A protein surface that mixes arginines with tryptophans and small nonpolar residues poses an awkward chemical problem. A binder has to cover the greasy parts while giving the charged and polar groups something in exchange for the water they lose. The site considered here, built from strands and loops, belongs to a DUF3024 domain-containing protein from Amycolatopsis, and the binder is an 85-residue helical minibinder. All structures and binding effects below come from computation, not experiment.

Target sequence: MSPIPELQQRQIDRWCERRVPAGQRGEYSVMSRWRGRIVTLVERRAAWASGGAAERPFAQLRYGLDEMWSLYYLADAGRWRPYPRSVPEISPVPLLDDLDRGAETGYFFQWLSPC

Starting binder: MISEEEWEEILKTREMVKKMMEAVKEARKKGEDPGEIEDMVSAIGWYSASLLDAYVLLLKSGSLNEEQIKIFEEFFELYKEFLSQ

Predicted starting complex, target first:
């Protein structure tokens, strides 16, 4: 049995499902990966030159023993660090809103486009 | 030819990935958490795939000089070596 409330797990999972525009799910998706009190949010895309798929963990939500959620980003060295524009919350929803507002900040999403 | 701004972005990505590959090597040596190492390896793979996609497209369009091609190829040799560990 997970220590995380079931409603909050569904809120996070539904947020991931809603990230994919209609008609693009086969080439890009956002998934949640649950391990204990930690959920890692992962983007997945086709990697056409290699013929496979690539996955990048871009955010992490951590449910502490104090029953508070905290938001983390994957820093340049590949280490998870607290997102400085967020505060711990009793619900994951404000942190998911922070992710939506943070999409253009460079903390969570990065795109290298071939010309 | 590729623009200076686009080339700088490729170089920054290349350096970031090289630092991440070194960080994974250190983390494995220290016996750090396997889950965090897997996250780092995933990100390395993501950016390496992005660099490969860019390389193939830029080669086909004739947008790279010889030095730039060498820089890409040296990176992919490092990545192949990293994967062999």
């Amino acid at each position: 049995m997970s220590p995380i409330p079931e409603l909050q797990q569904r809120q996070i999972d539904r947020w991931c499902e809603r990230r994919v525009p209609a008609g693009q799910r086969g080439e890009y998706s956002v998934m949640s990966r649950w391990r204990g009190r930690i959920v890692t949010l992962v983007e997945r895309r086709a990697a056409w030159a290699s013929g496979g798929a690539a996955e990048r963990p871009f955010a992490q939500l951590r449910y502490g023993l104090d029953e508070m959620w905290s938001l983390y980003y994957l820093a340049d060295a590949g280490r998870w660090r607290p997102y400085p524009r967020s505060v711990p919350e009793i619900s994951p929803v404000p942190l998911l809103d922070d992710l939506d507002r943070g999409a253009e900040t460079g903390y969570f999403f990065q795109w290298l486009s071939p010309c | 030819m590729i623009s200076e701004e686009e080339w700088e972005e490729i170089l920054k990505t290349r350096e970031m990935v090289k630092k991440m590959m070194e960080a994974v090597k250190e983390a494995r040596k220290k016996g750090e958490d396997p889950g965090e190492i897997e996250d780092m390896v995933s990100a390395i793979g993501w950016y390496s795939a992005s660099l490969l996609d860019a390389y193939v497209l830029l080669l086909k369009s004739g947008s790279l000089n010889e030095e730039q091609i060498k820089i890409f190829e040296e990176f992919f040799e490092l990545y192949k070596e990293f994967l062999s560990q």

The binder meets the target mainly through its second helix. Each mutant carries one substitution and is compared with the reference, meaning the best design so far, which at first is the starting binder.

Leu78, in the binder's third helix, has no lasting contact with the target. Say we engineered Leu78→Glu into the binder. Gain, loss, or no real change in binding?

Prediction: No real change. The glutamate finds no partner either, which probably explains the indifference. Elsewhere, binder Glu36 loses its salt bridge to target Arg62 and binder Tyr47 its hydrogen bond to target Arg56, at no evident cost. The reference stays.

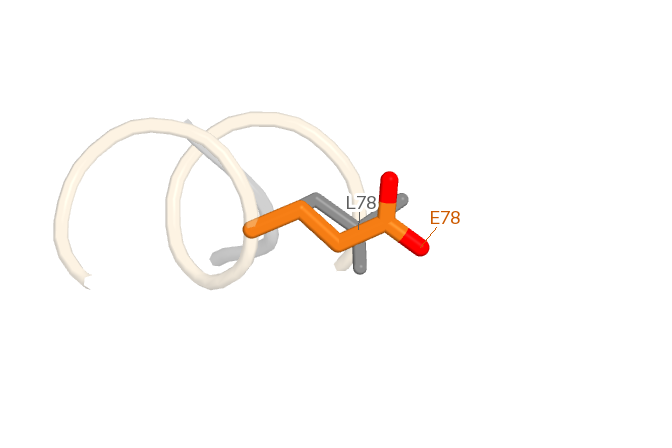
Leu78→Glu, with no target residue near enough to draw; in the close-ups the old side chain is gray, the new one orange and target residues blue. Only one of the repeated predictions is pictured each time, with dashes for its possible hydrogen bonds; the text counts only contacts that most of the models share.

Binder Leu58 lies in the second helix but does not steadily engage the target. Comment on whether Leu58→Phe favours or disfavours binding.

Prediction: It does neither. The phenylalanine makes no steady contact, so its larger ring apparently buries no useful target surface. The substitution is not kept.

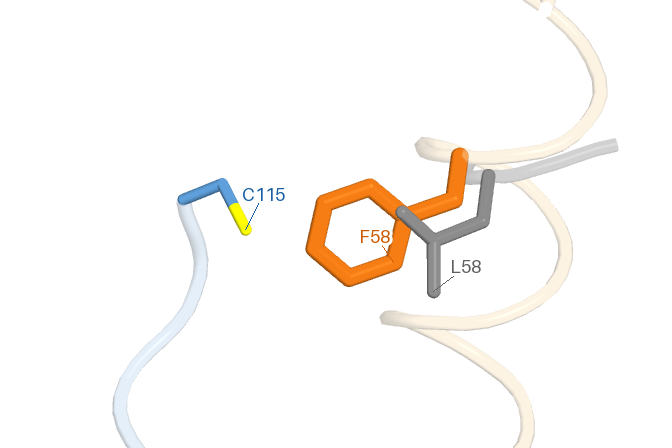
Leu58→Phe, shown with target Cys115.

Binder Glu36, in the second helix, forms a salt bridge with target Arg62. Is Glu36→Gln a gain-of-affinity substitution?

Prediction: Yes, affinity improves. The salt bridge goes, but Gln36 hydrogen-bonds to the backbone of target Gly78 and Trp80 and rests against Arg79. Binder Glu9 also picks up a contact with target Leu112. An amide can both donate and accept hydrogen bonds, which likely suits this stretch of backbone better than a carboxylate that can only accept. This mutant becomes the reference.

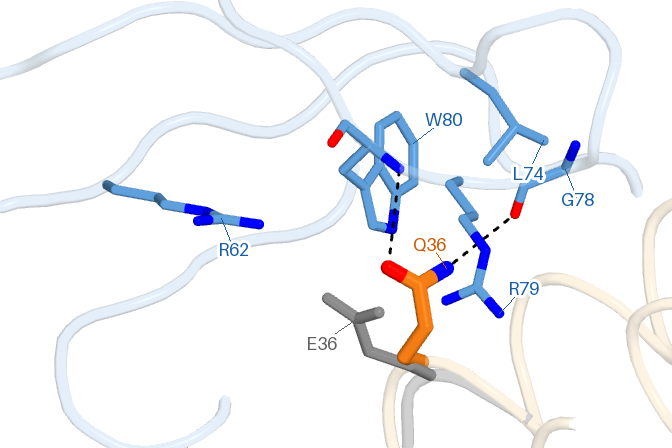
Glu36→Gln, shown with target Arg62, Leu74, Gly78, Arg79 and Trp80.

Met20, in the binder's first helix, lies against target Ala77 and Gly78. Classify the effect of Met20→Leu on interface affinity: enhancing, neutral, or detrimental?

Prediction: Neutral. Leucine keeps the contact with Ala77 but not Gly78, and binder Ser42 loses a hydrogen bond to the backbone of target Glu55. Either nonpolar side chain seems adequate here, and Met20 stays.

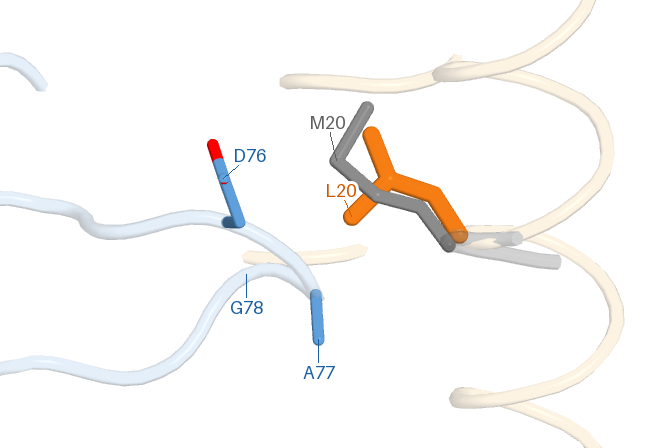
Met20→Leu, shown with target Asp76, Ala77 and Gly78.

Return to binder Leu58, which has no regular partner on the target. Say we introduced Leu58→Lys. Gain, loss, or no real change?

Prediction: No real change. Lysine makes no lasting contact, and the contact between binder Glu9 and target Leu112 lapses without apparent harm. Since an aromatic ring and a positive charge are both tolerated, position 58 probably lies outside the working interface. The reference is unchanged.

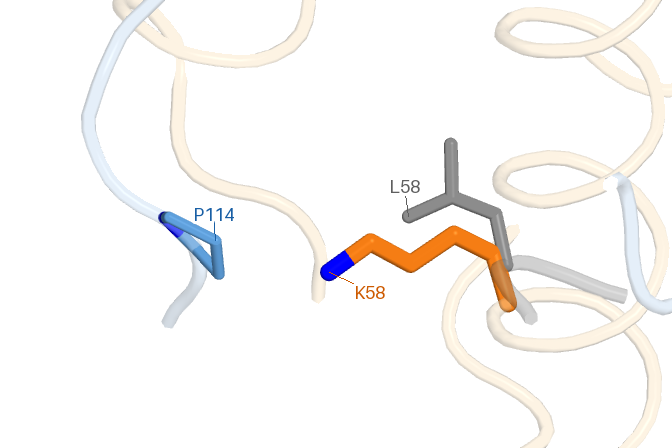
Leu58→Lys, shown with target Pro114.

In the reference, Asp53 of the binder's second helix sits against target Trp48 and hydrogen-bonds to the backbone of Ala49. Comment on whether Asp53→Trp favours or disfavours binding.

Prediction: It strongly disfavours binding. The new ring still touches Trp48, but the hydrogen bond is gone, and binder Leu52 and Val56 both lose contact with target Ala49. A bulky indole in place of a small carboxylate probably spoils the fit against this target loop. Asp53 stays.

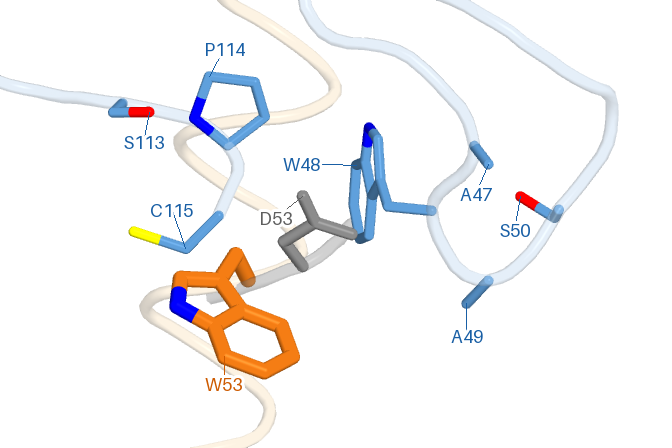
Asp53→Trp, shown with target Ala47, Trp48, Ala49, Ser50 and Pro114 among its neighbours.

Binder Tyr47, midway along the second helix, leans on target Arg56 and hydrogen-bonds to it. Is Tyr47→Thr a gain-of-affinity substitution?

Prediction: No, it greatly reduces affinity. Threonine touches target Leu112 instead of Arg56. Binder Asp53 gains a contact with target Ala47, while binder Glu9 loses Leu112. A short, branched side chain probably cannot fill the space the ring occupies, and it is also less at home in a helix. The mutant is set aside.

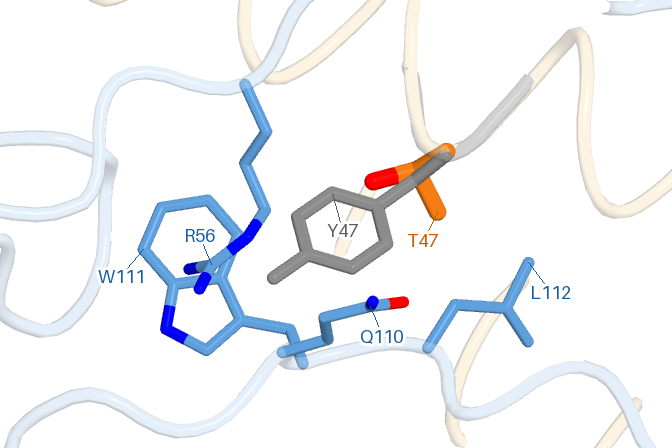
Tyr47→Thr, shown with target Arg56, Gln110, Trp111 and Leu112.

Next door, binder Trp46 spreads over the target strands at Glu43, Arg44, Arg45, Ala54, Glu55 and Arg56. Classify Trp46→Phe: enhancing, neutral, or detrimental to affinity?

Prediction: Detrimental. Phenylalanine covers most of the same patch but misses Arg44. Binder Asp39, Ala43 and Asp53 gain contacts, while Met20 and Gln36 lose their hold on target Gly78 and Glu9 loses target Leu112. The smaller ring likely fills the site less well, letting the binder shift. Trp46 is retained.

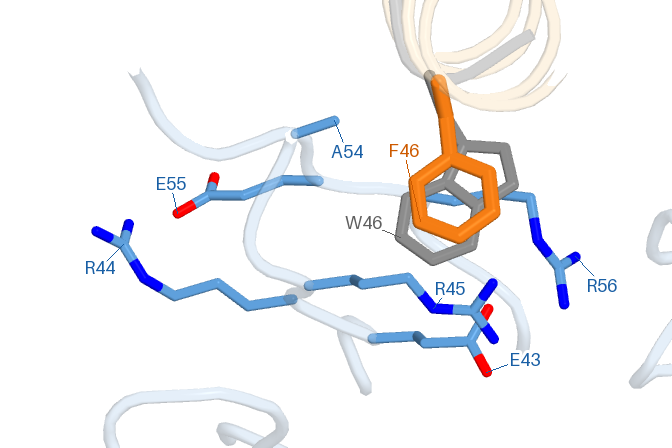
Trp46→Phe, shown with target Glu43, Arg44, Arg45, Ala54, Glu55 and Arg56.

Ile10, in the binder's first helix, only grazes target Leu112. Say we built in Ile10→Phe. Would binding gain, lose, or stay much the same?

Prediction: No real change. Phenylalanine makes no steady contact, and neighbouring Glu9 loses its contact with target Leu112. This part of the first helix appears to contribute little, and the reference stands.

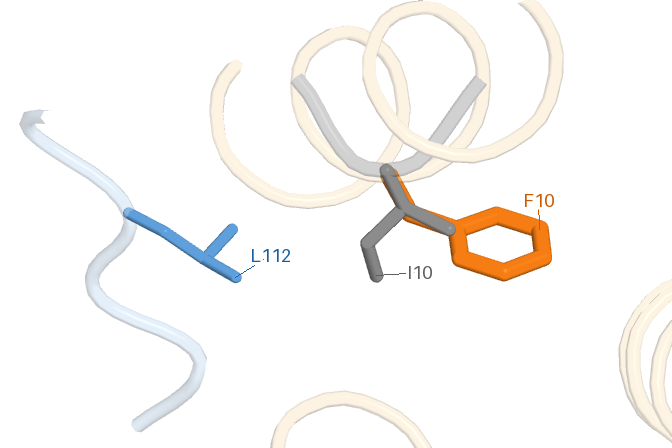
Ile10→Phe, shown with target Leu112.

Binder Leu51, in the second helix, rests against that same target Leu112. Comment on whether Leu51→Glu favours or disfavours binding.

Prediction: It disfavours binding severely. The mutant cannot be placed reliably on the target, so there are no new contacts to read. A plausible reason is that a carboxylate pays to shed its water beside a leucine and gets nothing back. Leu51 stays.

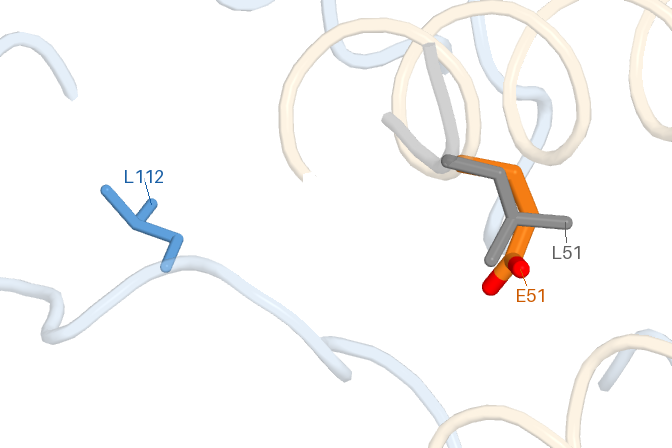
Leu51→Glu, shown with target Leu112.

Ser42, in the binder's second helix, hydrogen-bonds to the backbone of target Glu55 and touches Pro57. Is Ser42→Pro a gain-of-affinity substitution?

Prediction: No, affinity falls sharply, and no dependable binding arrangement emerges. Proline lacks the hydroxyl, but the Met20→Leu mutant lost that hydrogen bond harmlessly. The likelier cause is that proline, with no backbone NH, distorts the helix carrying most of the interface. Ser42 is kept.

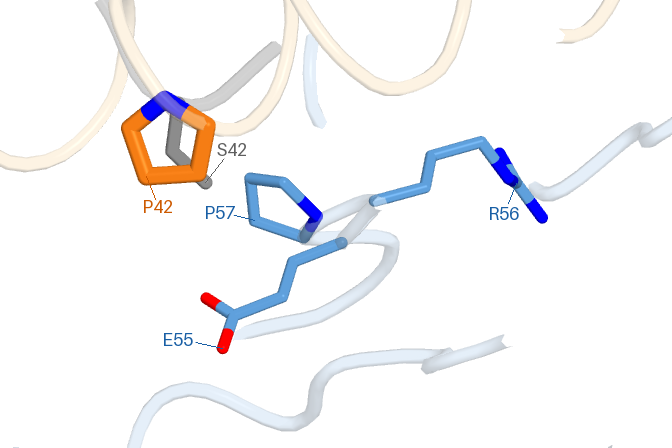
Ser42→Pro, shown with target Glu55, Arg56 and Pro57.

Binder Glu32, in the loop before the second helix, forms a salt bridge with target Arg79. Classify the effect of Glu32→Leu on affinity: enhancing, neutral, or detrimental?

Prediction: Strongly detrimental. Leucine only brushes Arg79. Binder Gln36 also loses its hydrogen bond to the backbone of target Trp80, and binder Glu9 its contact with target Leu112. The charge pair probably helps to hold this end of the helix in position, a job a hydrocarbon cannot do. The reference keeps Glu32.

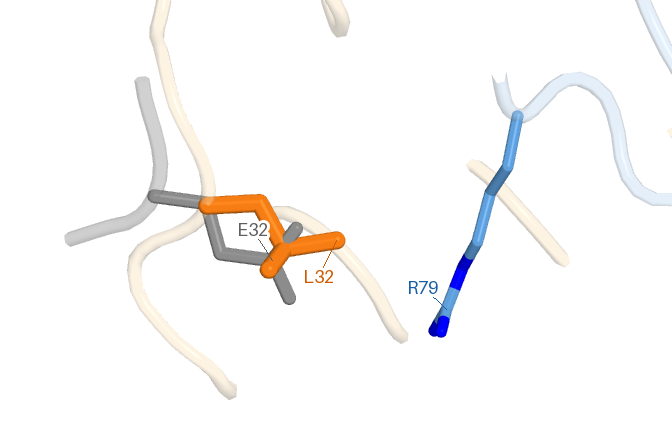
Glu32→Leu, shown with target Arg79.

Consider again binder Asp53, which touches target Trp48 and bonds to the backbone of Ala49. Say we engineered Asp53→Asn. Gain, loss, or no real change?

Prediction: Loss. Asparagine makes only glancing contact with Trp48 and Ala49. Further off, binder Gln36 loses its bond to target Trp80, Trp46 its contact with target Arg44, and Glu9 its contact with target Leu112. Asparagine is nearly the same shape as aspartate, so the negative charge seems to matter, perhaps because target Arg45 is close. The substitution is dropped.

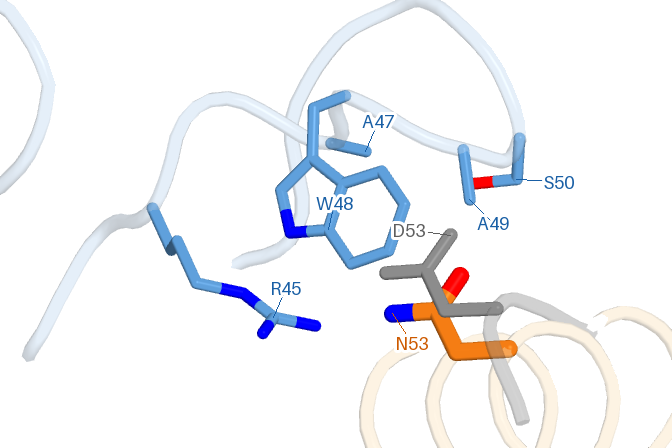
Asp53→Asn, shown with target Arg45, Ala47, Trp48, Ala49 and Ser50.

Starting from the same aspartate and its contacts with target Trp48 and Ala49, comment on whether Asp53→Ser favours or disfavours binding.

Prediction: It disfavours binding. Serine stays against Trp48 but makes no hydrogen bond to Ala49. Binder Val56 loses target Ala49, and binder Gln36 its bond to target Trp80. A small neutral hydroxyl is apparently no replacement for the carboxylate, and the reference is unchanged.

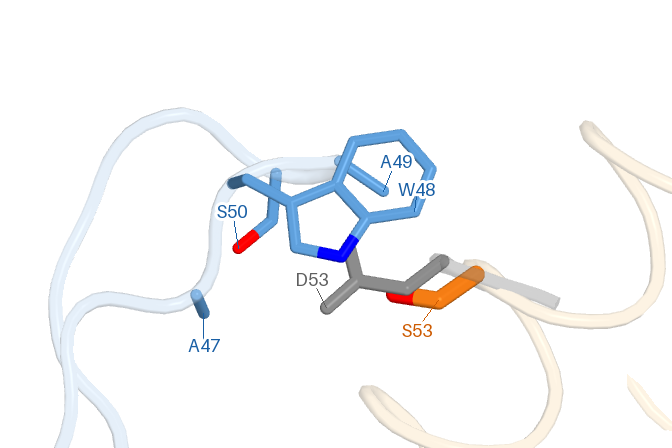
Asp53→Ser, shown with target Ala47, Trp48, Ala49 and Ser50.

Binder Trp46 lies across the target strands bearing Arg45 and Arg56. Is Trp46→Ile a gain-of-affinity substitution?

Prediction: No, it reduces affinity drastically, and the modelled complex is too uncertain to interpret. Isoleucine is nonpolar but compact and branched. Taken with the milder effect of phenylalanine, this suggests that the patch calls for a broad, flat ring. Trp46 stays.

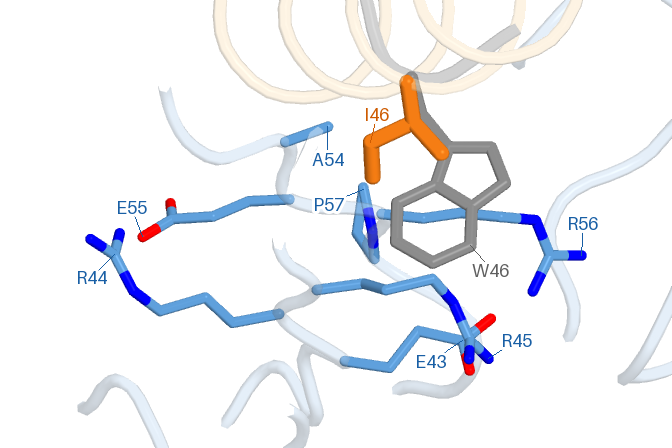
Trp46→Ile, overlaid on the reference's bound position, with target Glu43, Arg45, Glu55 and Arg56 among the residues drawn.

Binder Asp53 still meets target Trp48 and the backbone of Ala49. Classify the effect of Asp53→Glu on affinity: enhancing, neutral, or detrimental?

Prediction: Enhancing. Glu53 forms a salt bridge with target Arg45, hydrogen-bonds to the backbone of Trp48, and lies along Ala47, Trp48 and Ala49. The extra methylene seems to let the charge reach the arginine and the loop together, which fits the poorer predictions for every uncharged replacement. The gain comes even though binder Glu9 and Val56 lose contacts and Ser42 loses its hydrogen bond. This mutant, carrying Glu36→Gln + Asp53→Glu, becomes the reference.

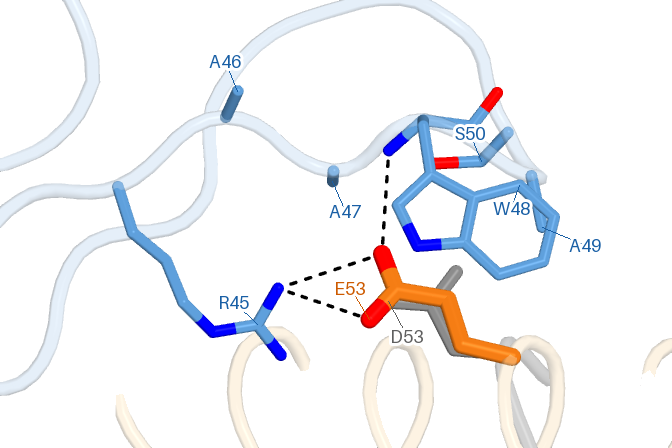
Asp53→Glu, shown with target Arg45, Ala46, Ala47, Trp48, Ala49 and Ser50.

Asp39, in the binder's second helix, nestles against target Pro57 and Trp80 and hydrogen-bonds to the latter. Say we made Asp39→Met. Gain, loss, or no real change in binding?

Prediction: A large loss. No trustworthy placement is found for this mutant. Methionine is longer and a poor hydrogen-bond acceptor, so it may both crowd the site and leave Trp80 without its partner. Asp39 is retained.

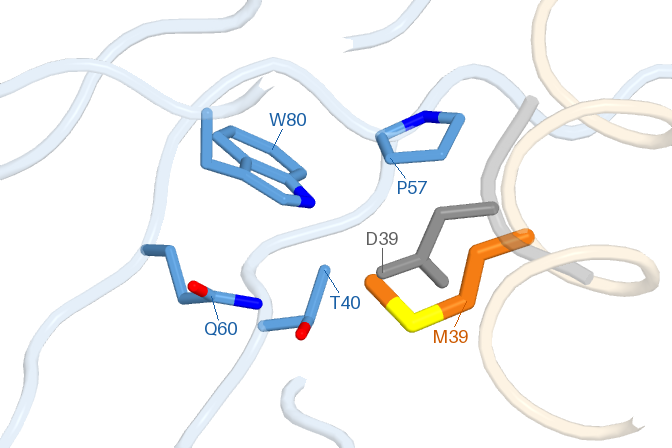
Asp39→Met, shown with target Thr40, Pro57, Gln60 and Trp80.

Binder Ala43, one helical turn further on, is only just within reach of target Glu55, Arg56, Pro57 and Leu74. Comment on whether Ala43→Leu favours or disfavours binding.

Prediction: It favours binding. Leucine settles against Arg56 and Leu74, probably filling a space that the methyl group left open. Binder Trp46 gains a hydrogen bond to target Gln110 while losing Arg44, and binder Gln36 gains contact with target Arg79. Binder Tyr47 gives up its interactions with Arg56, so those particular contacts appear dispensable in this setting. The mutant becomes the reference.

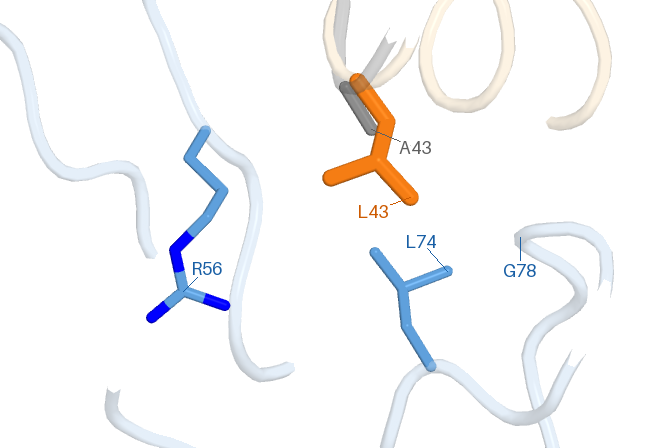
Ala43→Leu, shown with target Arg56, Leu74 and Gly78.

Binder Trp46 now covers target Glu43, Arg45, Ala54, Glu55 and Arg56 and hydrogen-bonds to Gln110. Is Trp46→Asn a gain-of-affinity substitution?

Prediction: No, affinity drops steeply, and the model cannot settle on a credible complex. Asparagine can form hydrogen bonds but offers little of the indole's surface. As with phenylalanine and isoleucine, shrinking the flat face is the likely cost. The reference stands.

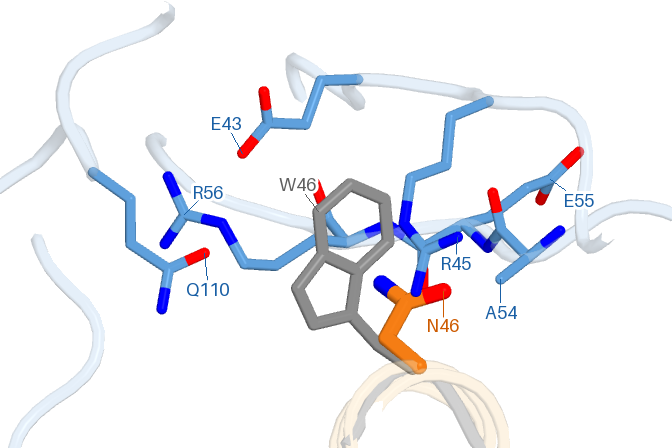
Trp46→Asn, overlaid on the reference's bound position, with target Glu43, Arg45, Ala54, Glu55, Arg56 and Gln110.

The best design overall carries Glu36→Gln + Ala43→Leu + Asp53→Glu. It is predicted to bind far better than the starting binder, and its interface is modelled with confidence.

Final binder: MISEEEWEEILKTREMVKKMMEAVKEARKKGEDPGQIEDMVSLIGWYSASLLEAYVLLLKSGSLNEEQIKIFEEFFELYKEFLSQ

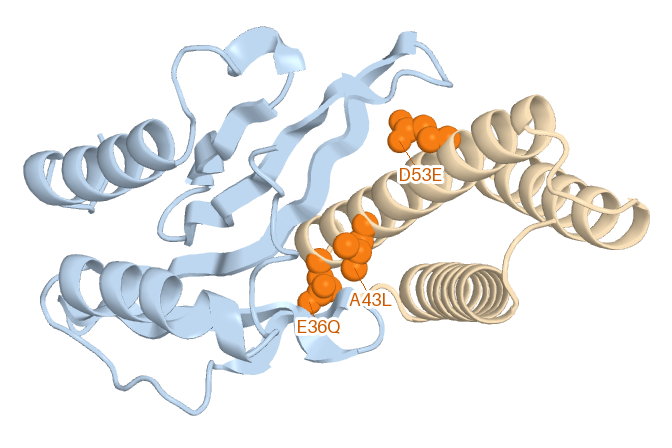
The final complex, with the target pale blue, the binder pale orange and the side chains that differ from the start as orange spheres.

For this target, the predictions favour an unbroken helix laid across the strands and centred on a tryptophan at binder position 46, with leucine at 43 filling in beside target Arg56 and Leu74. At one end they favour Glu32 paired with target Arg79, a neutral Gln36 bonded to the backbone of target Gly78 and Trp80, and Asp39 bonded to Trp80. At the other they favour an acid at 53, preferably glutamate, reaching target Arg45 and the Trp48 loop. Binder Tyr47 and Leu51 are worth keeping, since their replacements fare badly, although neither is among the final model's steady contacts.

The predictions argue against smaller side chains at binder position 46, uncharged ones at 53, nonpolar replacements for the acids at 32 and 39, threonine at 47, an acid at 51 and proline within the binding helix. The substitutions tried at 10, 20, 58 and 78 make little computed difference, so effort is better spent on matching length, charge and hydrogen bonding along the helix face that meets the target.